On the bacterial bacillithiol transferase BstA, a histidine-rich helix, a pair of short strands and several loops form a surface that mixes hydrophobic patches with charges of both signs. A 69-residue minibinder covers it with its first two helices and the loop between them. All structures and outcomes here are a model's predictions, plausible but unverified by experiment.

Target sequence: MTDPRYPVGKFVAPPSIDAGARQRWLAEVEQTPNNLRRAVDDLTTAQLDTPYREGGWTVRQVVHHVADSHMNSYIRFRLALTEDEPLIKPYAEDRWAELLDAKTAPIEASLLMLQALHQRWVLLLSSLSEPEWHRTFRHPEIGLMTLGNSLALYAWHGRHHVGHVLLVKNR

Starting binder: VEPMTEAERRELNQMFLERFGYLFAPGADDPEDKELRKEAVELYKELLENSGGPEWRERFDRFMDERLP

A model of the two together, with the target as the first chain:
């Protein structure tokens, strides 16, 4: 039985990360804004306000969430590159998704934010040295996150939420 | 007794991410997943604070067997 919560499967952190894997994930991160835009391009307002599953977020909330989530991740990369094991502040994604703009704002605002954010993010990622990929930040719930593992997570995260949009689009 | 070494801390963190990383992805809003997330976070903190040496792996594996059969 297909689980709509995980349309591309659950994230599994790789046991080891090499430069080839990072290049593939960097390419995925680079394409996420375009992939998301294409996924929502022909959706009606009714489809945007359709939950991707019973009890789940609407497509609109998913789009705004991707922008918010990737903004937080981008900042965490910068913190890990400039501080020693910085403690990052997690956010209550469920509560953010219930804010007025997350529920009602036009999606173009978040698509533009994501596009601009990923342009800078990819430039930063492309510049990282091997030691820099092993730098960490500390998440109070997940623990230490290397930048390599964070890259892997966010490459999957883009595919994951595009998958949620496609569940609605392909109905 | 002994604090975790840096190497042990990294190993625990990697095992945690491999098994539970998906629970921290935004959009994991199912109540069962949220409950498992809370339990996993509590285990992780307990192991970091109270374990060094091989005992932490056995405790981690026991949790896995009980929760992810």
């Amino acid at each position: 039985m297909t689980d709509p919560r995980y349309p591309v499967g659950k994230f599994v952190a790789p046991p080891s990360i090499d430069a080839g894997a990072r290049q593939r994930w960097l390419a995925e991160v680079e394409q996420t804004p375009n992939n998301l835009r294409r996924a929502v391009d022909d959706l009606t307002t009714a489809q945007l306000d359709t939950p991707y599953r019973e009890g789940g977020w609407t497509v609109r909330q998913v789009v705004h969430h991707v922008a918010d989530s990737h903004m937080n991740s981008y900042i965490r990369f910068r913190l890990a590159l400039t501080e020693d094991e910085p403690l990052i502040k997690p956010y209550a994604e469920d509560r953010w998704a219930e804010l007025l703009d997350a529920k009602t704002a036009p999606i173009e605002a978040s698509l533009l934010m994501l596009q601009a954010l990923h342009q800078r993010w990819v430039l930063l990622l492309s510049s990282l040295s091997e030691p820099e990929w092993h730098r960490t930040f500390r998440h109070p719930e997940i623990g230490l996150m290397t930048l390599g593992n964070s890259l892997a997570l966010y490459a999957w995260h883009g595919r994951h939420h595009v998958g949620h949009v496609l569940l609605v689009k392909n109905r | 007794v002994e604090p975790m070494t840096e190497a042990e801390r990294r190993e625990l963190n990697q095992m945690f991410l491999e098994r539970f990383g998906y629970l921290f992805a935004p959009g994991a809003d199912d109540p069962e997943d949220k409950e498992l997330r809370k339990e996993a976070v509590e285990l992780y903190k307990e192991l970091l604070e109270n374990s060094g040496g091989p005992e932490w792996r056995e405790r981690f594996d026991r949790f896995m067997d009980e929760r992810l059969p």

Each round edits the incumbent, the best binder so far. Residues belong to the binder unless marked as the target's.

## Round 1: Leu17Phe

Leu17, in helix 1, rests against target Ile142, Met145 and Asn149. Would Leu17Phe make a stronger or a weaker candidate?

Result: Neither; predicted binding seems equivalent, and the incumbent stays. The ring leaves target Ile142 and reaches target Phe11, Ala13 and Leu153. Asn13 loses a hydrogen bond and Asp33 a salt bridge, perhaps offsetting the added packing.

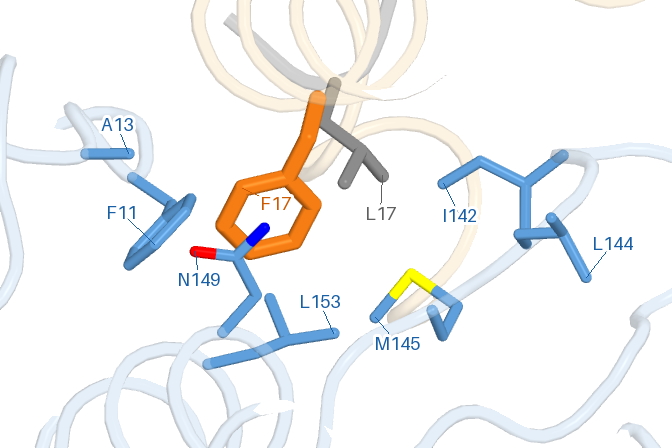
Leu17Phe, with the old side chain gray, the new one orange, and target residues including Phe11, Met145 and Leu153 blue. Here and below, any dashes link polar atoms that lie close in one sampled model; the text counts only contacts that most of the models share.

## Round 2: Arg9Lys/Asp29Tyr/Lys45Trp

Asp29, in the loop, forms a salt bridge with target Arg53. Arg9 has no lasting contact, and Lys45 grazes target Pro140. What would you expect from Arg9Lys/Asp29Tyr/Lys45Trp?

Result: Weaker binding is expected. The model cannot place this variant reliably. Losing the Asp29 charge is a plausible cause, though the edits cannot be separated.

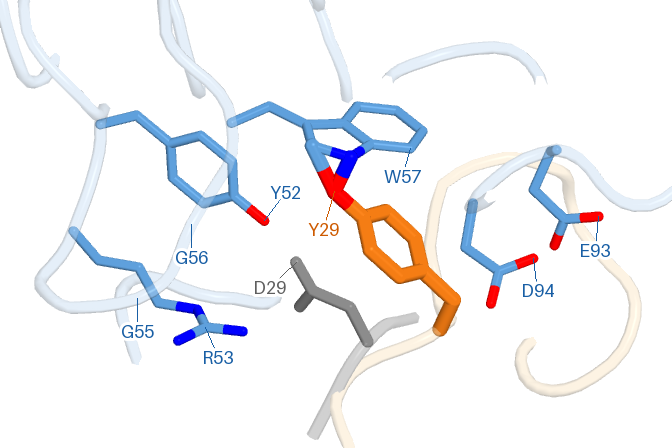
Asp29Tyr beside target Tyr52, Arg53 and Trp57.

## Round 3: Phe60Leu

Phe60, in helix 3, makes no consistent contact with the target. Would one anticipate Phe60Leu binding less well than the incumbent?

Result: No, comparable binding is predicted, and the edit is not kept. Leucine also stays off the interface, which probably explains the tolerance, although Asn13 stops packing against target Leu144.

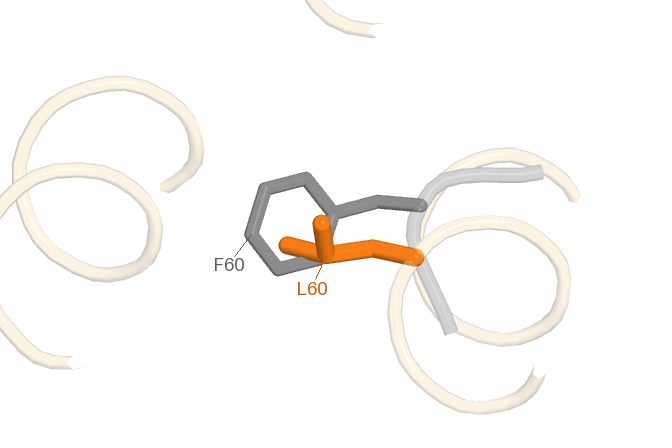
Phe60Leu, with no target residue near enough to draw.

## Round 4: Arg37Glu

Arg37, in helix 2, forms a salt bridge with target Glu141. Would Arg37Glu be a stronger or a weaker candidate?

Result: Weaker, the model suggests. No dependable binding mode emerges. The edit puts an acid opposite an acid, so attraction presumably becomes repulsion.

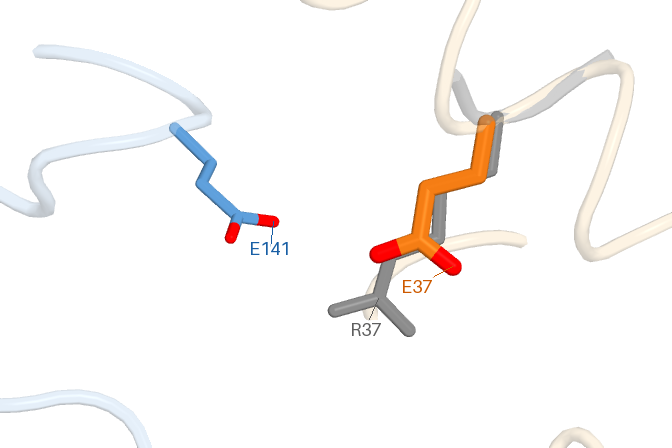
Arg37Glu with target Glu141.

## Round 5: Leu17Arg/Pro26Gln/Arg37Lys

Leu17 covers the patch around target Met145, and Arg37 pairs with target Glu141. Pro26 ends helix 1 against target His65, Ser69 and His157, its backbone hydrogen-bonded to target His161. What would you expect from Leu17Arg/Pro26Gln/Arg37Lys?

Result: The predicted outcome is weaker binding. The complex is too uncertain to read contacts from. Pushing a charge into a largely hydrophobic patch may be costly, but any of these edits could contribute.

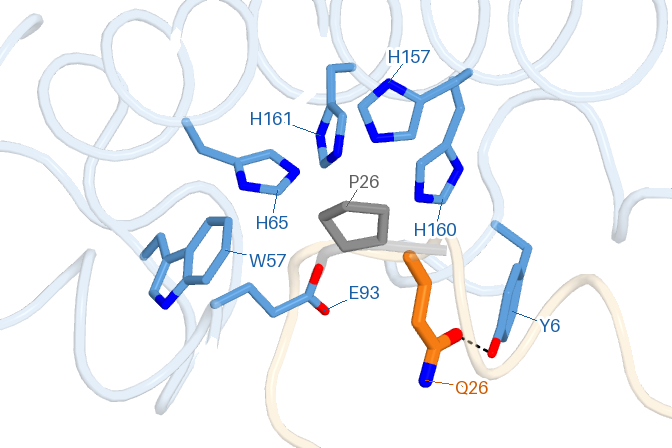
Pro26Gln among target His65, His157, His160 and His161.

## Round 6: Tyr22Leu/Ala25Met/Gly27Ala

Late in helix 1, Tyr22 lies against target Tyr6, Lys10 and Phe11, and Ala25 against target Trp156. In the loop, Gly27's backbone hydrogen-bonds to target Glu93. Would one anticipate Tyr22Leu/Ala25Met/Gly27Ala binding less well?

Result: Yes, weaker binding is predicted. The variant finds no convincing placement. The missing ring, or crowding where small residues sat, could be responsible.

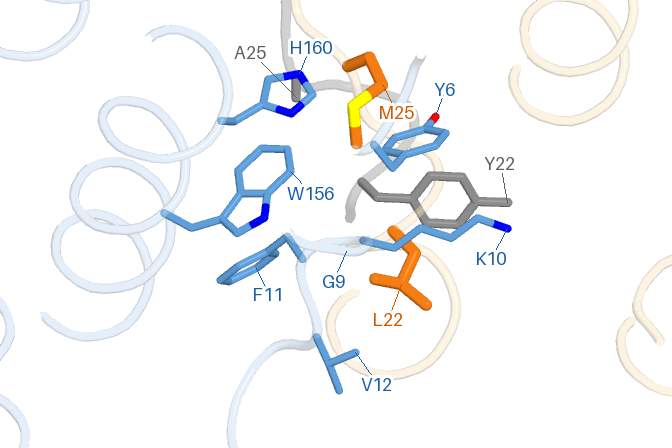
Tyr22Leu and Ala25Met, overlaid on the earlier design's pose, near target Tyr6, Phe11 and Trp156.

## Round 7: Arg9Ala/Glu18Ala/Arg37Phe

Arg9 has no regular target partner, Glu18 in helix 1 touches target Ala13, and Arg37 bridges to target Glu141. Would Arg9Ala/Glu18Ala/Arg37Phe be stronger or weaker?

Result: Weaker, by prediction. Its position on the target is unresolved. Phenylalanine cannot form a salt bridge, a likely cost, though the alanines may matter too.

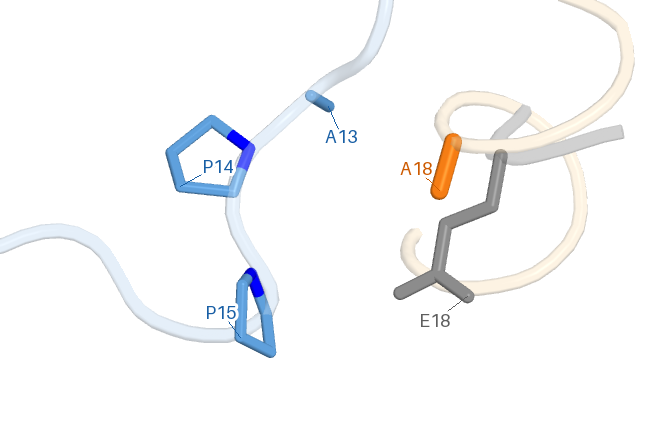
Glu18Ala beside target Ala13, Pro14 and Pro15.

## Round 8: Ala28Gly

Ala28, in the loop, only brushes target Glu93. What would you expect from Ala28Gly?

Result: Stronger binding is expected, and this becomes the incumbent. Gly28 lightly touches the target loop spanning Tyr52 to Trp57, while Leu17 trades target Ile142 for target Ala13. Such faint contacts explain little, but glycine's flexible backbone may let the binder's loop settle more comfortably.

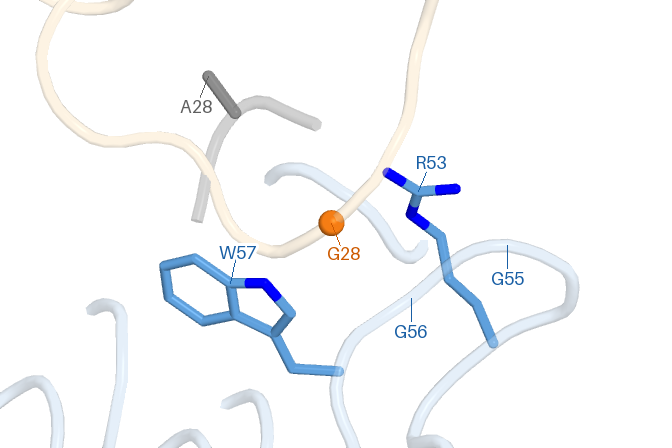
Ala28Gly, with the old binder overlaid on the new pose, near target Arg53, Gly55, Gly56 and Trp57.

## Round 9: Pro26Gly

Pro26 now sits against target Glu93. Would one anticipate Pro26Gly binding less well than the incumbent?

Result: No, better binding is predicted, and the edit is carried forward. Gly26 only skims target Glu93, Trp156 and His160, but the backbones of Ala25 and Asp29 gain hydrogen bonds to target His157 and Arg53, respectively. Packing also shifts at Leu17 and Ala25. Removing proline's rigid ring may free the nearby backbone to reach these partners.

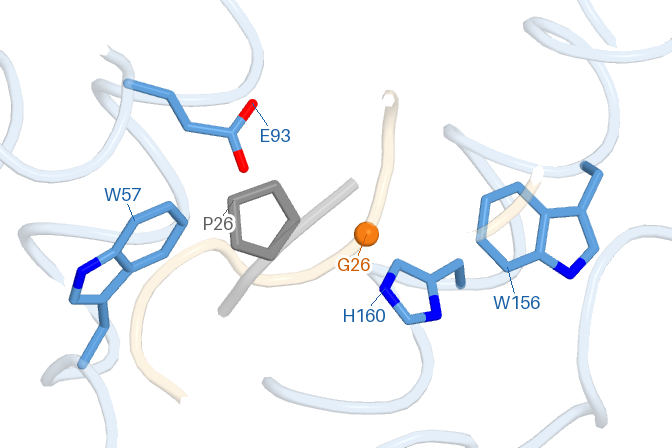
Pro26Gly near target Glu93, Trp156 and His160.

## Round 10: Leu17Phe

With both glycines in place, Leu17 contacts target Ile142 and Met145. Would Leu17Phe be stronger or weaker in this setting?

Result: Neither; modelled binding seems equivalent, so leucine stays. The ring again reaches target Phe11, Ala13 and Leu153, while Gln14 and Tyr22 rearrange their contacts. The patch appears to accept extra bulk without rewarding it.

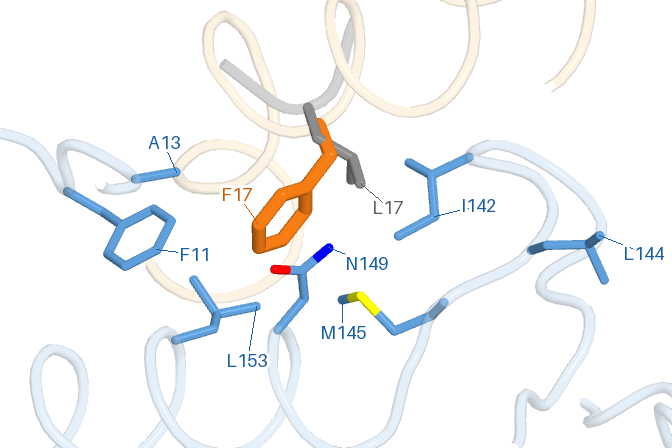
Leu17Phe among target Phe11, Ala13, Met145 and Leu153.

## Round 11: Asn13Gln/Glu18Leu/Asp30Glu

Asn13, in helix 1, hydrogen-bonds to the backbone of target Ile142 and Leu144. Glu18 touches target Ala13, and the loop's Asp30 forms salt bridges with target Arg5 and Arg53. What would you expect from Asn13Gln/Glu18Leu/Asp30Glu?

Result: Far weaker binding is predicted. The model offers no trustworthy complex. The edits at 13 and 30 preserve chemistry but add length, which could misalign polar contacts, though Glu18Leu may share the blame.

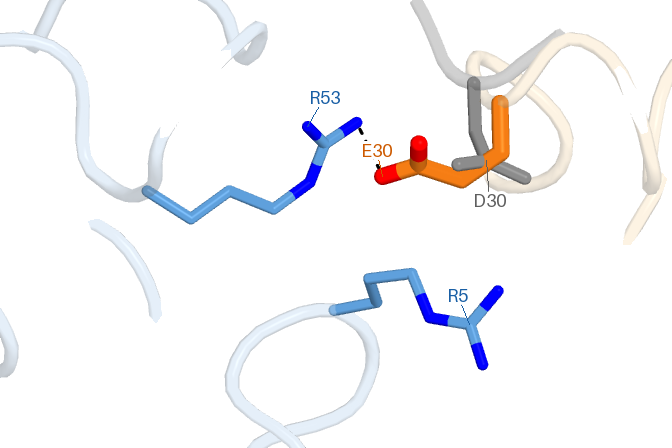
Asp30Glu with target Arg5 and Arg53.

## Round 12: Gly26Ser/Val41Met/Tyr44Lys

Gly26 skims target Glu93, Trp156 and His160. In helix 2, Val41 leans on target Glu141, and Tyr44 on target Ile142 and Gly143. Would one anticipate Gly26Ser/Val41Met/Tyr44Lys binding less well?

Result: Yes, weaker binding is expected. Ser26 meets target Tyr6, Met41 stays on target Glu141, and Lys44 hydrogen-bonds to the backbone of target Ile142. Asn13, Phe16 and Leu17 all lose contacts with that isoleucine, which may explain the drop without singling out an edit.

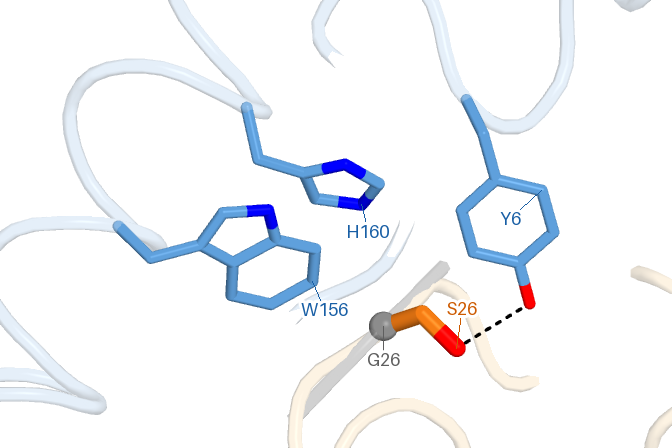
Gly26Ser near target Tyr6, Trp156 and His160.

## Round 13: Glu18Gln/Lys34Arg/Tyr44Arg

Glu18 touches target Ala13, Lys34 in helix 2 forms a salt bridge with target Asp94, and Tyr44 covers target Ile142 and Gly143. Would Glu18Gln/Lys34Arg/Tyr44Arg be stronger or weaker?

Result: Stronger, the model suggests, and this becomes the incumbent. Gln18 keeps its contact, Arg34 adds packing to the salt bridge, and Arg44 lies against target Ile142 while hydrogen-bonding to its backbone. Asn13 loses its bond to that backbone, and Gly26 gains one to target His160. Arginine's ability to pack and bond at once may help, but no edit can be credited alone.

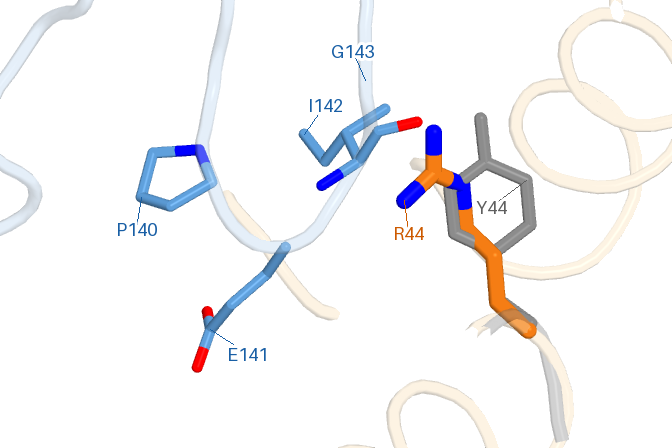
Tyr44Arg beside target Pro140, Glu141, Ile142 and Gly143.

## Round 14: Arg34Tyr

Arg34 presses against target Asp94 and pairs with its charge. What would you expect from Arg34Tyr?

Result: The expected outcome is weaker binding. Tyrosine keeps the packing and offers a hydrogen bond, while Ala25 loses its packing against target His157. A neutral hydroxyl appears to be a poor substitute for a positive charge here.

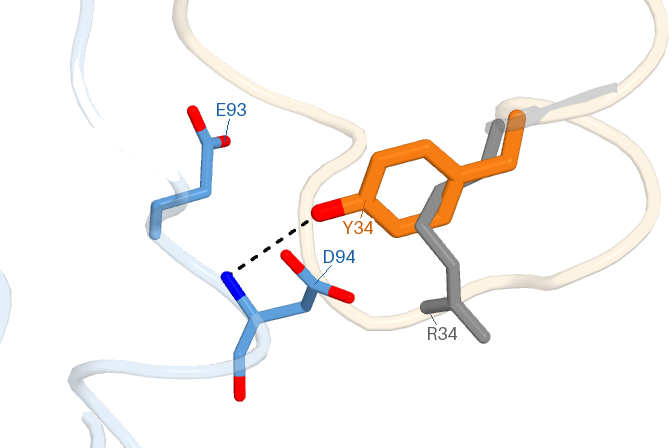
Arg34Tyr with target Glu93 and Asp94.

## Round 15: Asp29Asn

Asp29 now nestles against target Tyr52 and Trp57, hydrogen-bonds to both, and holds target Arg53 through its backbone and a salt bridge. Would one anticipate Asp29Asn binding less well?

Result: Yes, weaker binding is predicted. Asn29 merely grazes that target loop, and Asp30 loses its own bridge to target Arg53. Since asparagine is nearly the same size as aspartate, the charged carboxylate probably holds this network together.

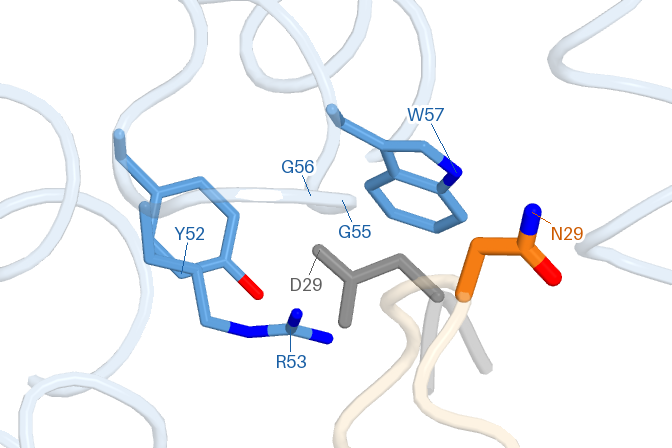
Asp29Asn beside target Tyr52, Arg53 and Trp57.

## Round 16: Lys38Arg

Lys38, in helix 2, has no persistent target contact. Would Lys38Arg be a stronger or a weaker candidate?

Result: Neither; predicted binding seems equivalent, and the incumbent stays. Arginine keeps the charge and also finds no partner, so the interface probably changes little.

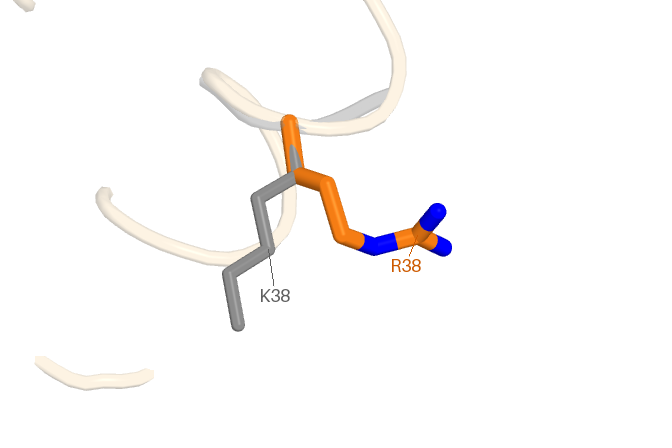
Lys38Arg, with no target residue close enough to show.

## Round 17: Arg37His

Arg37 still forms its salt bridge with target Glu141. What would you expect from Arg37His?

Result: Weaker binding is expected. Histidine hydrogen-bonds to the same glutamate, but it is shorter and mostly neutral, and apparently cannot replace the charge pair.

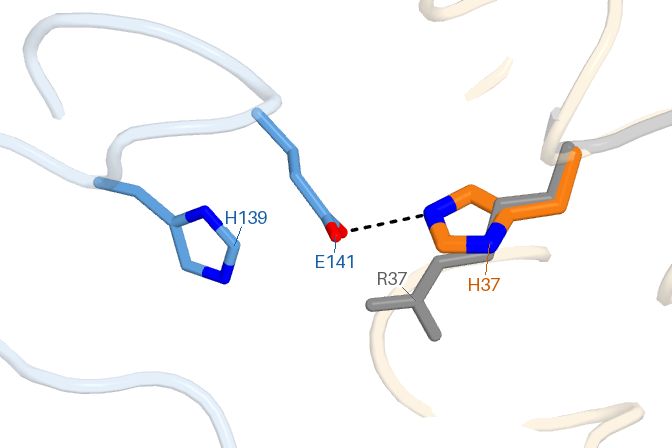
Arg37His with target His139 and Glu141.

## Round 18: Arg37Asn

Arg37Asn places a small amide at the position that pairs with target Glu141. Would one anticipate it binding less well than the incumbent?

Result: Yes, weaker binding is predicted. Asn37 hardly reaches the glutamate, and Phe16 and Phe24 lose packing against target Ile142 and Glu141, respectively. The long, charged arginine may also steady those neighboring contacts.

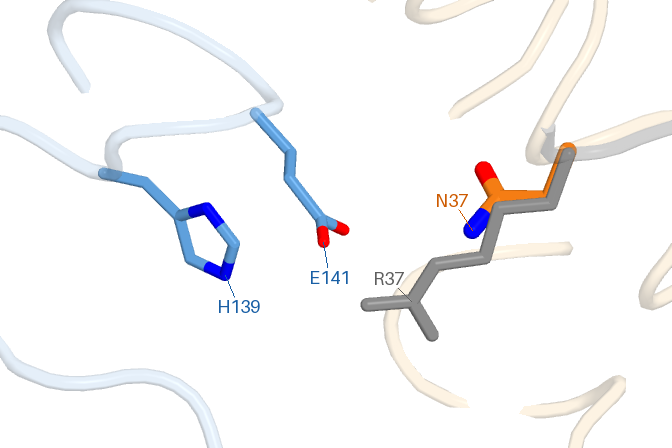
Arg37Asn with target His139 and Glu141.

## Round 19: Asp29Ile

Asp29 ties the binder's loop to target Tyr52, Arg53 and Trp57. Would Asp29Ile be stronger or weaker?

Result: Weaker, by prediction. Ile29 rests against target Asp94 instead. Asn13, Gln14 and Leu17 gain contacts, but Ala25 loses packing and Gly26 its bond to target His160. A hydrocarbon side chain cannot reproduce aspartate's polar bonds, so the loop probably shifts.

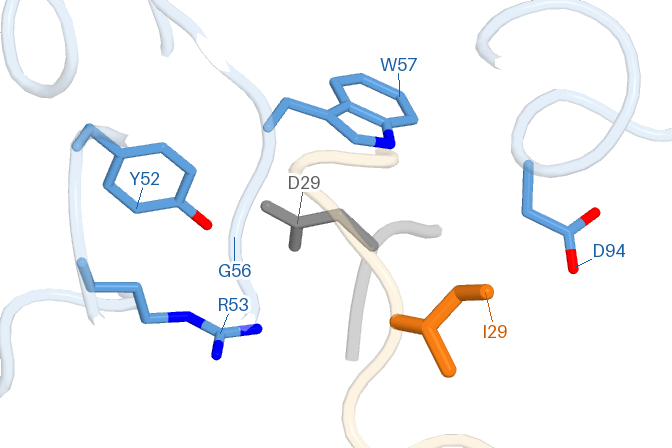
Asp29Ile near target Tyr52, Arg53, Trp57 and Asp94.

## What BstA wants from a binder

The best design is the incumbent from round 13, which carries Glu18Gln/Pro26Gly/Ala28Gly/Lys34Arg/Tyr44Arg. It is predicted to be a far better binder than the start, with a confidently modelled interface.

Final binder: VEPMTEAERRELNQMFLQRFGYLFAGGGDDPEDRELRKEAVELRKELLENSGGPEWRERFDRFMDERLP

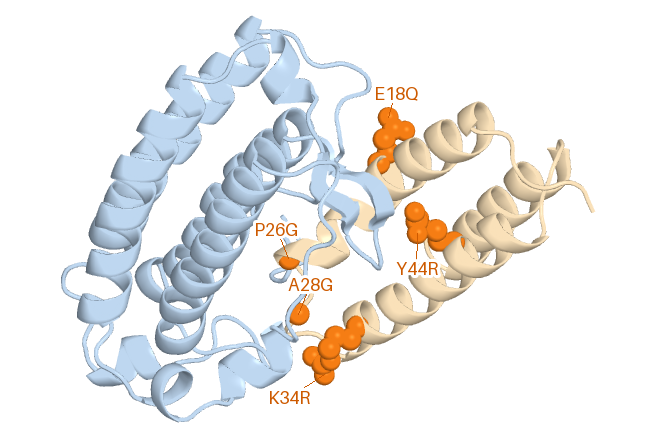
The final complex, with the target pale blue, the binder pale orange, and side chains that differ from the start as orange spheres.

The predictions favor matched charges. Aspartate at 29 engages the target loop around Arg53, while Asp30 and Asp33 pair with target Arg5. Arginines at 34 and 37 meet target Asp94 and Glu141. Single edits support the need for charge at 29, 34 and 37, whereas the case for 30 and 33 rests mainly on contacts.

They also favor glycine at 26 and 28, where the binder's backbone bonds to target His160 and Glu93, next to a small Ala25 against target His157. Phe16, Leu17, Tyr22, Phe24 and Val41 supply hydrophobic and aromatic packing, and Arg44 joins the phenylalanines on target Ile142.

The predictions argue against neutral replacements at 29, 34 or 37, even ones that can hydrogen-bond, and against an acid at 37. Combinations that lengthen Asn13 and Asp30 or add bulk at 25 to 27 also fare poorly, though the individual causes remain uncertain. Phenylalanine at 17 and conservative swaps at 38 and 60 bring no predicted gain.